Mutating a minibinder against the methyltransferase RsmD

A tyrosine on a strand, next to a helix that mixes small nonpolar side chains with arginines, marks this site on RsmD, the 16S rRNA (guanine(966)-N(2))-methyltransferase from Bacillota. The binder is a helical protein of 68 residues. Nothing here is measured: every structure and every effect on binding is a computed prediction.

Target sequence: MRITAGQFRSRVVDAPRGEDTRPTSSIVREAMFNILATKLSGARVLDLFCGSGILTFEAISRGAKEAVMVDASREAVQVAKRNAASLKITDCCRIYQNDYLRALDVLKRNGKRFDIGFFDPPYKAGYYQKALDAAFDGVFEEDAICICEYSTQDGFPFTGSIWEVADDRKYGSRSIAIVRRKQ

Starting binder: MTKDEKLLKDFIKVVEKVSKSKDPKKAFKKAIDKLMDLMLQITDDKILKIALDIFDIFKKEVKKALKK

Folding the sequences together gives this model.
Amino acid sequence: MRITAGQFRSRVVDAPRGEDTRPTSSIVREAMFNILATKLSGARVLDLFCGSGILTFEAISRGAKEAVMVDASREAVQVAKRNAASLKITDCCRIYQNDYLRALDVLKRNGKRFDIGFFDPPYKAGYYQKALDAAFDGVFEEDAICICEYSTQDGFPFTGSIWEVADDRKYGSRSIAIVRRKQ
Amino acid sequence: MTKDEKLLKDFIKVVEKVSKSKDPKKAFKKAIDKLMDLMLQITDDKILKIALDIFDIFKKEVKKALKK
Repeated sequence: MRITAGQFRSRVVDAPRGEDTRPTSSIVREAMFNILATKLSGARVLDLFCGSGILTFEAISRGAKEAVMVDASREAVQVAKRNAASLKITDCCRIYQNDYLRALDVLKRNGKRFDIGFFDPPYKAGYYQKALDAAFDGVFEEDAICICEYSTQDGFPFTGSIWEVADDRKYGSRSIAIVRRKQ
Repeated sequence: MTKDEKLLKDFIKVVEKVSKSKDPKKAFKKAIDKLMDLMLQITDDKILKIALDIFDIFKKEVKKALKK
């Protein structure tokens, strides 16, 4: 995988091994970061299912300030930590092996707030709904945007009492939902 | 001793250090990121609940000190 723009442009990052690991394509990443362009500078990023960390590292390359990255997989966290060390950004990327709901509870209790979220869980409908409900309840800032990648054939039928899908975009077999707090 | 039990012990040590500080407000500001870092590493639900309960009490005690 290659970072496509910013201070780390063309740098290669490793991917975790595993049958369910699927890195975001460079085309989908370009679309995500085009949508986020005006929010990136100085942003605090939350990457709950971080995998290799490619979305977070792209965000930092393009001007994000810092990130909290979580994945339940030991291999994913080890790869993400190696990638952060290779890019020399371990001081702004805090990477944890944990369940996403435990991490969200700790972040909420500590009053941590985030401007940008990346949610790309393994496909299970409950992950998107639970993660978004919890994150918008005390972890995301008022004007935060969360980008959720999903399989186009699966759809994104999720909705919350305090958050909404503001837009979605199809890129072949993968799609992104742009999620924000209801106005 | 498990990894999570060690994390809880380290968490308690940080809380105790802040509680014994001559300037609890300053010590709390310096410790808050470390306390969060330790809790984000705990994966055992029972151990995390203990840490969070301690953290809730700790926050209340710091608020009391700041009112004086």

At the start, the binder's second helix faces target Tyr96 and the nearby Ala103, Val106 and Leu107. The loop that follows hydrogen-bonds to target Asn98, and the third helix runs past target Arg102, Arg109 and Asn110. Each step mutates the working design, meaning the best one so far, and is judged against it.

Step 1. When p.Lys68Gln is modeled, the complex with the target is essentially unaffected. The binder's last residue makes no lasting contact with the target as either lysine or glutamine, so its charge appears to matter little. The starting sequence remains the working design.

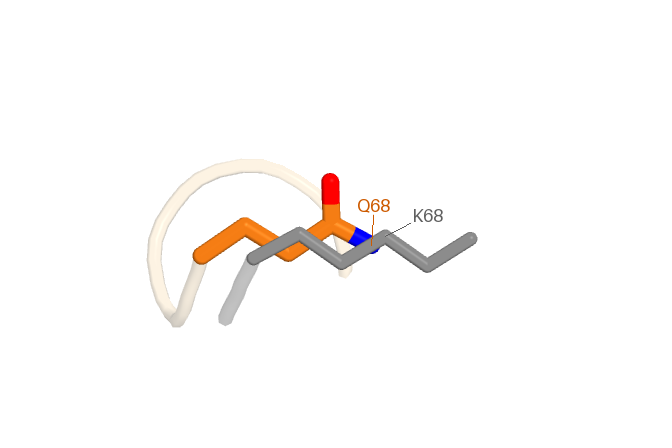
The p.Lys68Gln site, with the old side chain in gray and the new in orange; target residues, blue in these close-ups, are too distant to appear. These views use one predicted model apiece and draw its polar contacts as dashes; a bond that most other predictions lack is treated as absent in the text.

Step 2. The variant carrying p.Asp33Glu and p.Leu40Ala is predicted to be by far the weaker binder. On the second helix, Asp33 only grazes target Arg94 and Lys112, whereas Leu40 nestles among target Tyr96, Ala103, Val106 and Leu107. The variant cannot be placed reliably on the target. Alanine would leave that nonpolar patch largely uncovered, making it the likelier cause, though the two mutations are not separated. Both are dropped.

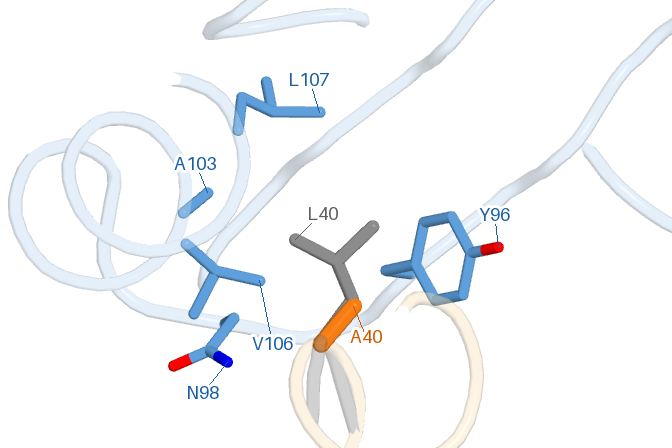
The p.Leu40Ala mutation, laid onto the earlier design's pose, with target Tyr96, Asn98, Ala103, Val106 and Leu107.

Step 3. The p.Lys34Tyr change seems to do next to nothing for predicted binding. Although position 34 lies on the binder's second helix, neither side chain engages the target steadily, so the new ring adds no contact. Lysine stays.

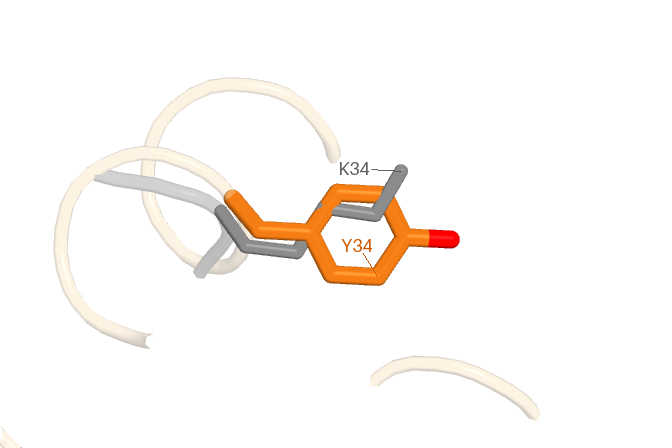
The p.Lys34Tyr site, with no target residue near enough to draw.

Step 4. As far as modeled binding goes, p.Asp37Glu with p.Phe55Ile is strongly detrimental. Binder Asp37 hydrogen-bonds to target Tyr96, and Phe55, on the third helix, rests against target Asn110. No dependable arrangement of the complex emerges after mutation. The longer acid may overshoot the tyrosine, or isoleucine may be a poor substitute for a flat ring. Neither is kept.

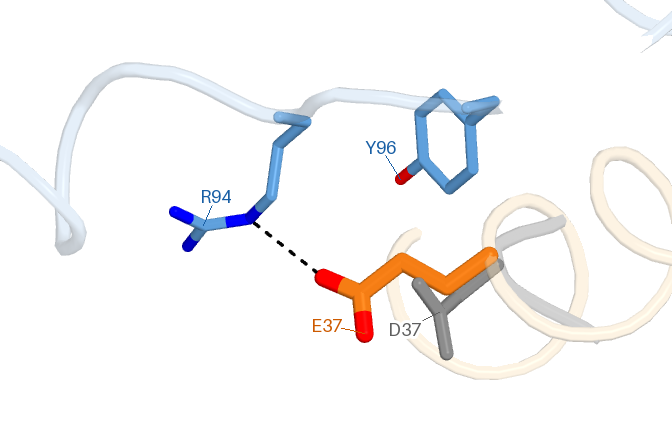
The p.Asp37Glu mutation beside target Arg94 and Tyr96.

Step 5. Following p.Gln41Val and p.Phe55Glu, predicted affinity decreases. Binder Gln41 originally lies against target Tyr96, and Phe55 against target Asn110. A short branched side chain and an acid could each weaken those contacts, but the variant's position on the target is too uncertain to tell. The working design is unchanged.

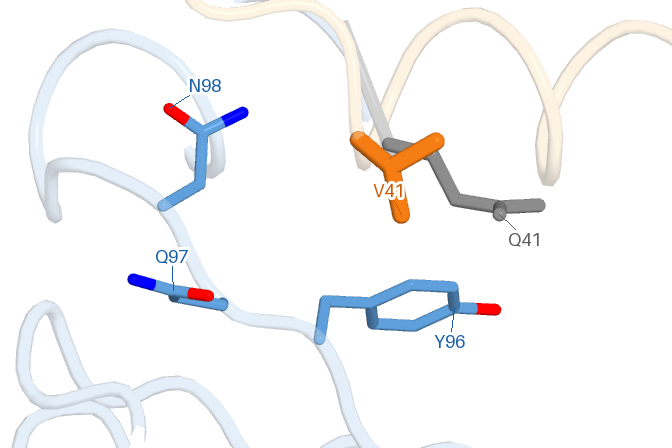
The p.Gln41Val mutation near target Tyr96, Gln97 and Asn98.

Step 6. When p.Asp37Thr and p.Phe55His are modeled, the complex is destabilized. Binder Thr37 keeps the hydrogen bond to target Tyr96 and also leans on it, while His55 trades the phenylalanine's packing for a hydrogen bond to target Asn110. The contacts look reasonable and do not clearly explain the loss. Polar groups give up bonds to water on binding, so a new hydrogen bond need not be a net gain. The pair is set aside.

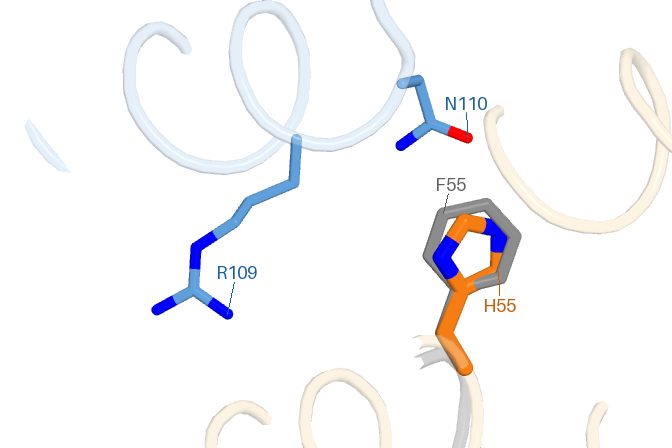
The p.Phe55His mutation with target Arg109 and Asn110.

Step 7. Built from the working design, the variant with p.Asp33Leu and p.Met36Phe is expected to bind far more weakly. Binder Met36 fits against target Asn110 and Lys112, with Asp33 at the fringe near target Arg94 and Lys112. The variant finds no convincing placement. A rigid ring may not fit where flexible methionine does, and leucine removes an acid from a positively charged neighborhood. Both are discarded.

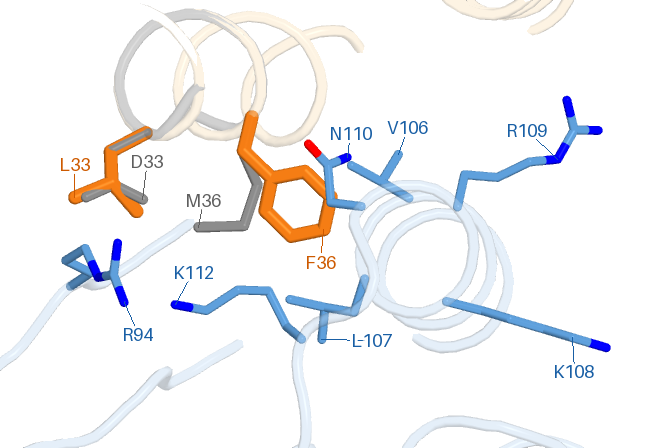
The p.Met36Phe and p.Asp33Leu mutations, laid onto the earlier design's pose, with target residues including Arg94, Asn110 and Lys112.

Step 8. Together, p.Leu40Val and p.Phe55Tyr seem to hurt predicted binding. Binder Val40 still meets target Tyr96, Ala103 and Val106 and keeps its backbone hydrogen bond to target Asn98, but it falls short of Leu107. Binder Gln41 also loses touch with Tyr96. Tyr55 stays against target Asn110 and adds a hydrogen bond to it. Thinner packing around position 40 is a plausible cause, though the tyrosine could contribute. Neither goes forward.

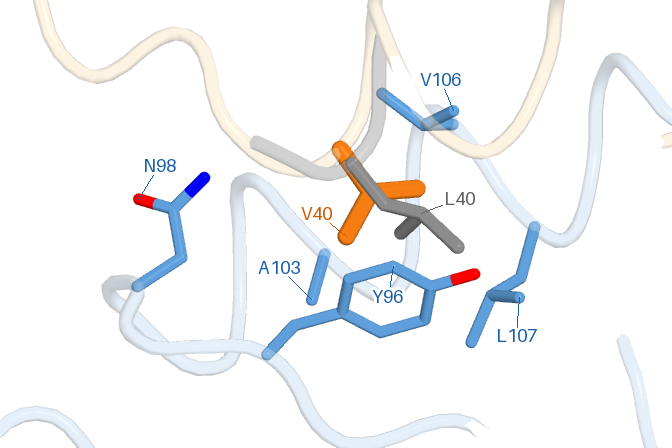
The p.Leu40Val mutation among target Tyr96, Asn98, Ala103, Val106 and Leu107.

Step 9. For computed binding, p.Asp4Ala with p.Leu52Phe is beneficial. Position 4, on the binder's first helix, stays clear of the target before and after. On the third helix, Leu52 reaches only target Arg109, whereas Phe52 also covers Asp105 and Val106. A broad aromatic face suits both a valine and the long stem of an arginine, so it probably supplies the gain, although the alanine is not tested separately. Both mutations enter the working design.

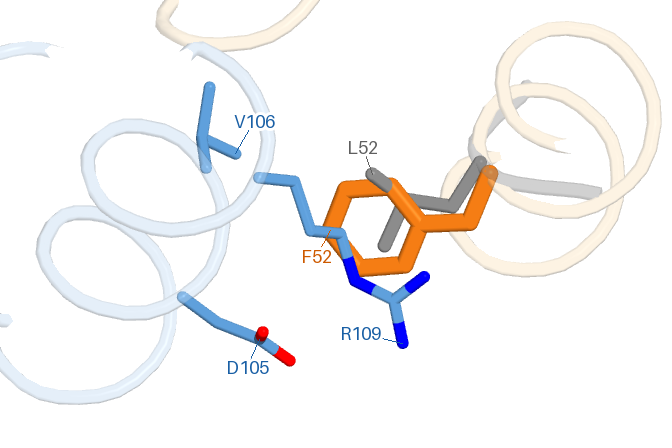
The p.Leu52Phe mutation with target Asp105, Val106 and Arg109.

Step 10. Predicted affinity falls sharply after p.Ile32Met and p.Met39Ile. On the binder's second helix, Ile32 only brushes target Asn110, while Met39 presses against target Val106. The variant has no trustworthy bound arrangement. Isoleucine branches close to the backbone and may lack the reach of Met39, but the effect cannot be assigned to either mutation. Both are left behind.

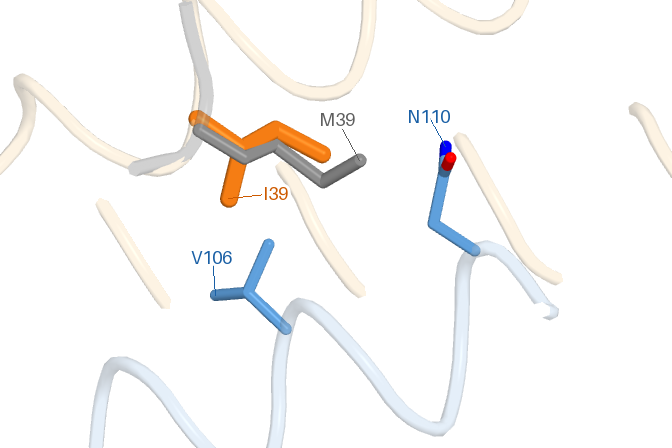
The p.Met39Ile mutation near target Val106 and Asn110.

Step 11. When p.Gln41Ser and p.Phe52Gln are modeled, the complex is greatly destabilized. Binder Ser41 makes only glancing contact with target Tyr96 and Asn98. Gln52 hydrogen-bonds to target Asp105 and still lies along Arg109, but gives up Val106. Binder Met36 picks up target Arg94, which evidently does not make up for the reduced packing at the mutated positions. The working design stands.

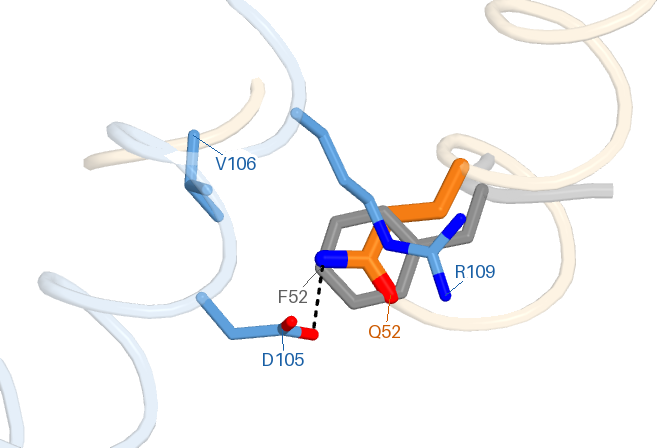
The p.Phe52Gln mutation with target Asp105, Val106 and Arg109.

Step 12. The p.Phe52His variant is predicted to be much the weaker binder. Binder His52 still touches target Val106 and Arg109, but meets Asp105 through a hydrogen bond instead of packing. Because this mutation stands alone, the loss belongs to position 52. Taken with the leucine and glutamine versions, it suggests that a large nonpolar surface is worth more here than a polar partner for the aspartate. Phe52 is retained.

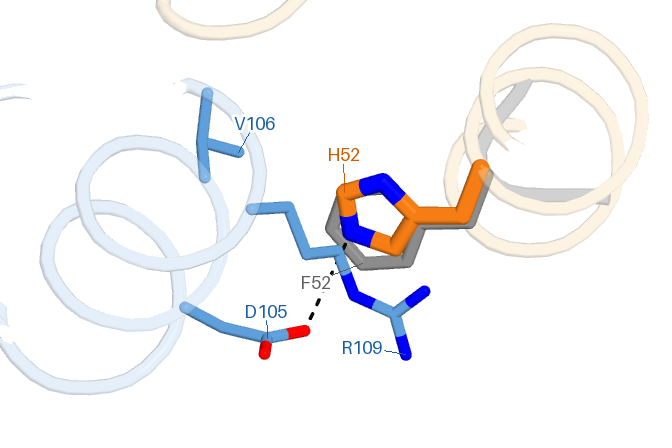
The p.Phe52His mutation with target Asp105, Val106 and Arg109.

Step 13. The combination of p.Leu40Phe and p.Leu48Met seems to hurt predicted binding badly. Binder Leu40 occupies the nonpolar patch beside target Tyr96, and Leu48, on the third helix, sits against target Arg102 and Val106. The mutated binder cannot be positioned with any certainty. Phenylalanine may crowd the patch, and methionine may fit less snugly than leucine. Both leucines stay.

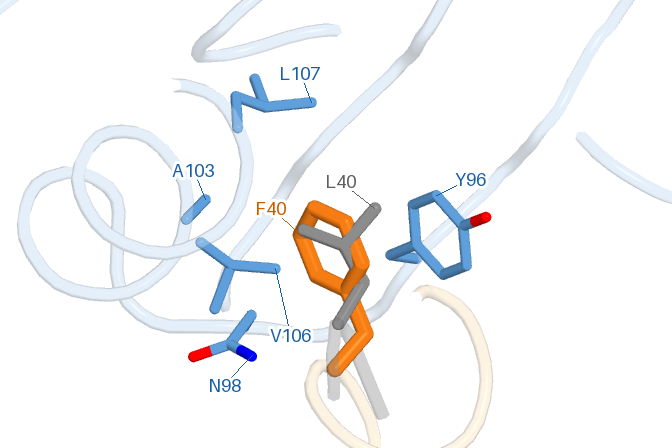
The p.Leu40Phe mutation, from the variant with p.Leu48Met, among target Tyr96, Asn98, Ala103, Val106 and Leu107.

Step 14. As far as predicted binding goes, p.Leu40Phe with p.Phe55Pro is highly detrimental. Binder Phe40 keeps the leucine's contacts and adds packing against target Asn98, while Pro55 scarcely reaches target Asn110. Binder Met36 gains target Tyr96, and Asp37 forms a salt bridge with target Arg94. However, Gln41 leaves Tyr96, and loop residues Ile42 and Thr43 both release Asn98. The bulky ring may displace the loop, and proline may distort the third helix. Neither is adopted.

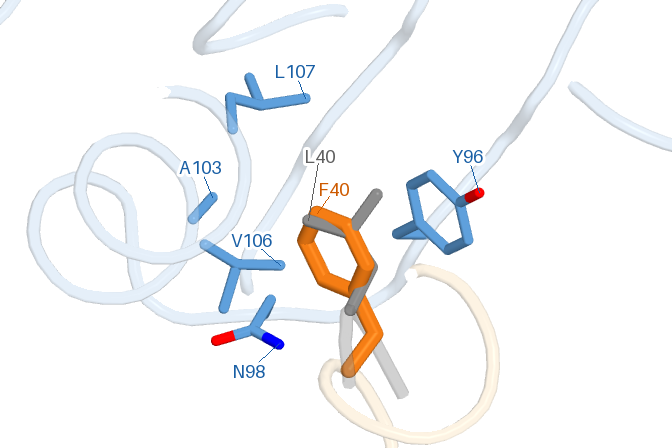
The p.Leu40Phe mutation, from the variant with p.Phe55Pro, among target Tyr96, Asn98, Ala103, Val106 and Leu107.

Step 15. Following p.Ile32Asn, predicted affinity increases. Where binder Ile32 only skims target Asn110, Asn32 forms hydrogen bonds with it that involve the side chains and backbones of both residues. An amide can both donate and accept, which likely suits this polar edge of the site better than a hydrocarbon does. This mutation earns the credit alone and joins the working design.

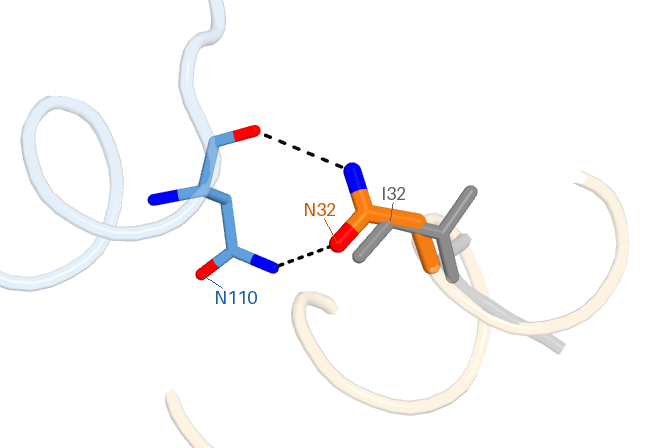
The p.Ile32Asn mutation beside target Asn110.

Step 16. When p.Ile12Glu and p.Gln41Lys are modeled, the complex is stabilized. Position 12, on the binder's first helix, has no sustained target contact in either form. Binder Lys41 lies against target Tyr96, just as glutamine does. Lysine's long, positively charged side chain can pair well with an aromatic ring, but the unchanged contacts neither explain the gain nor show which mutation provides it. Both are carried forward.

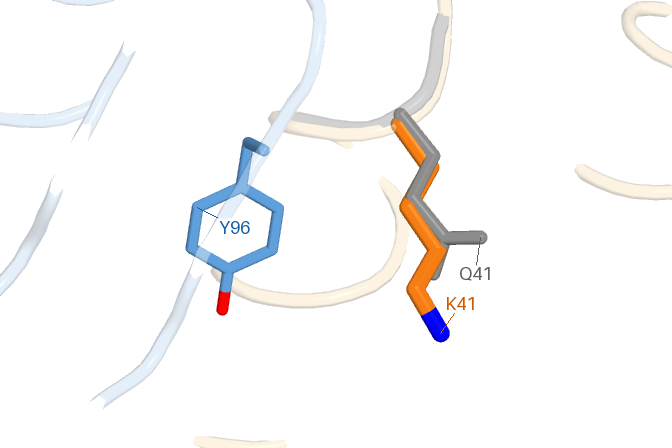
The p.Gln41Lys mutation beside target Tyr96.

The best design overall carries p.Asp4Ala, p.Ile12Glu, p.Ile32Asn, p.Gln41Lys and p.Leu52Phe. It is predicted to bind far better than the starting sequence, and its interface is modeled with confidence.

Final binder: MTKAEKLLKDFEKVVEKVSKSKDPKKAFKKANDKLMDLMLKITDDKILKIAFDIFDIFKKEVKKALKK

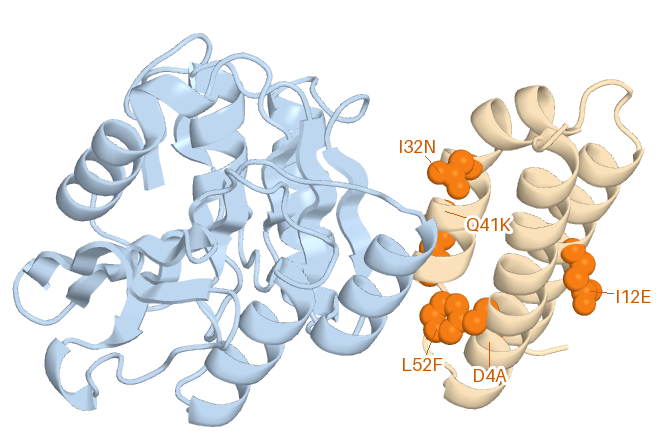
The final complex, with the target in pale blue, the binder in pale orange and side chains that differ from the start as orange spheres.

For this target, the predictions favor a nonpolar center with a well-matched polar rim. Binder Leu40 covers target Tyr96, Ala103 and Val106, while Met39, Leu48 and Phe52 gather around Val106, and Phe52 extends to Asp105 and Arg109. Binder Met36 and Phe55 flank target Asn110. At the rim, the models favor an amide at binder position 32 for Asn110, with Asp37 and a long side chain at 41 for Tyr96. The final model also has salt bridges from binder Asp33, Asp45 and Asp56 to target Lys112, Arg102 and Arg109, respectively, and backbone hydrogen bonds from binder positions 40 and 42 to target Asn98.

The predictions argue most directly against a polar residue at binder position 52. They also disfavor shrinking or enlarging Leu40, shortening residue 41, and replacing Met36, Asp37, Met39, Leu48 or Phe55, although all of that evidence comes from paired mutations. An added hydrogen bond looks most promising where it replaces a marginal contact, and least promising where it costs good nonpolar packing.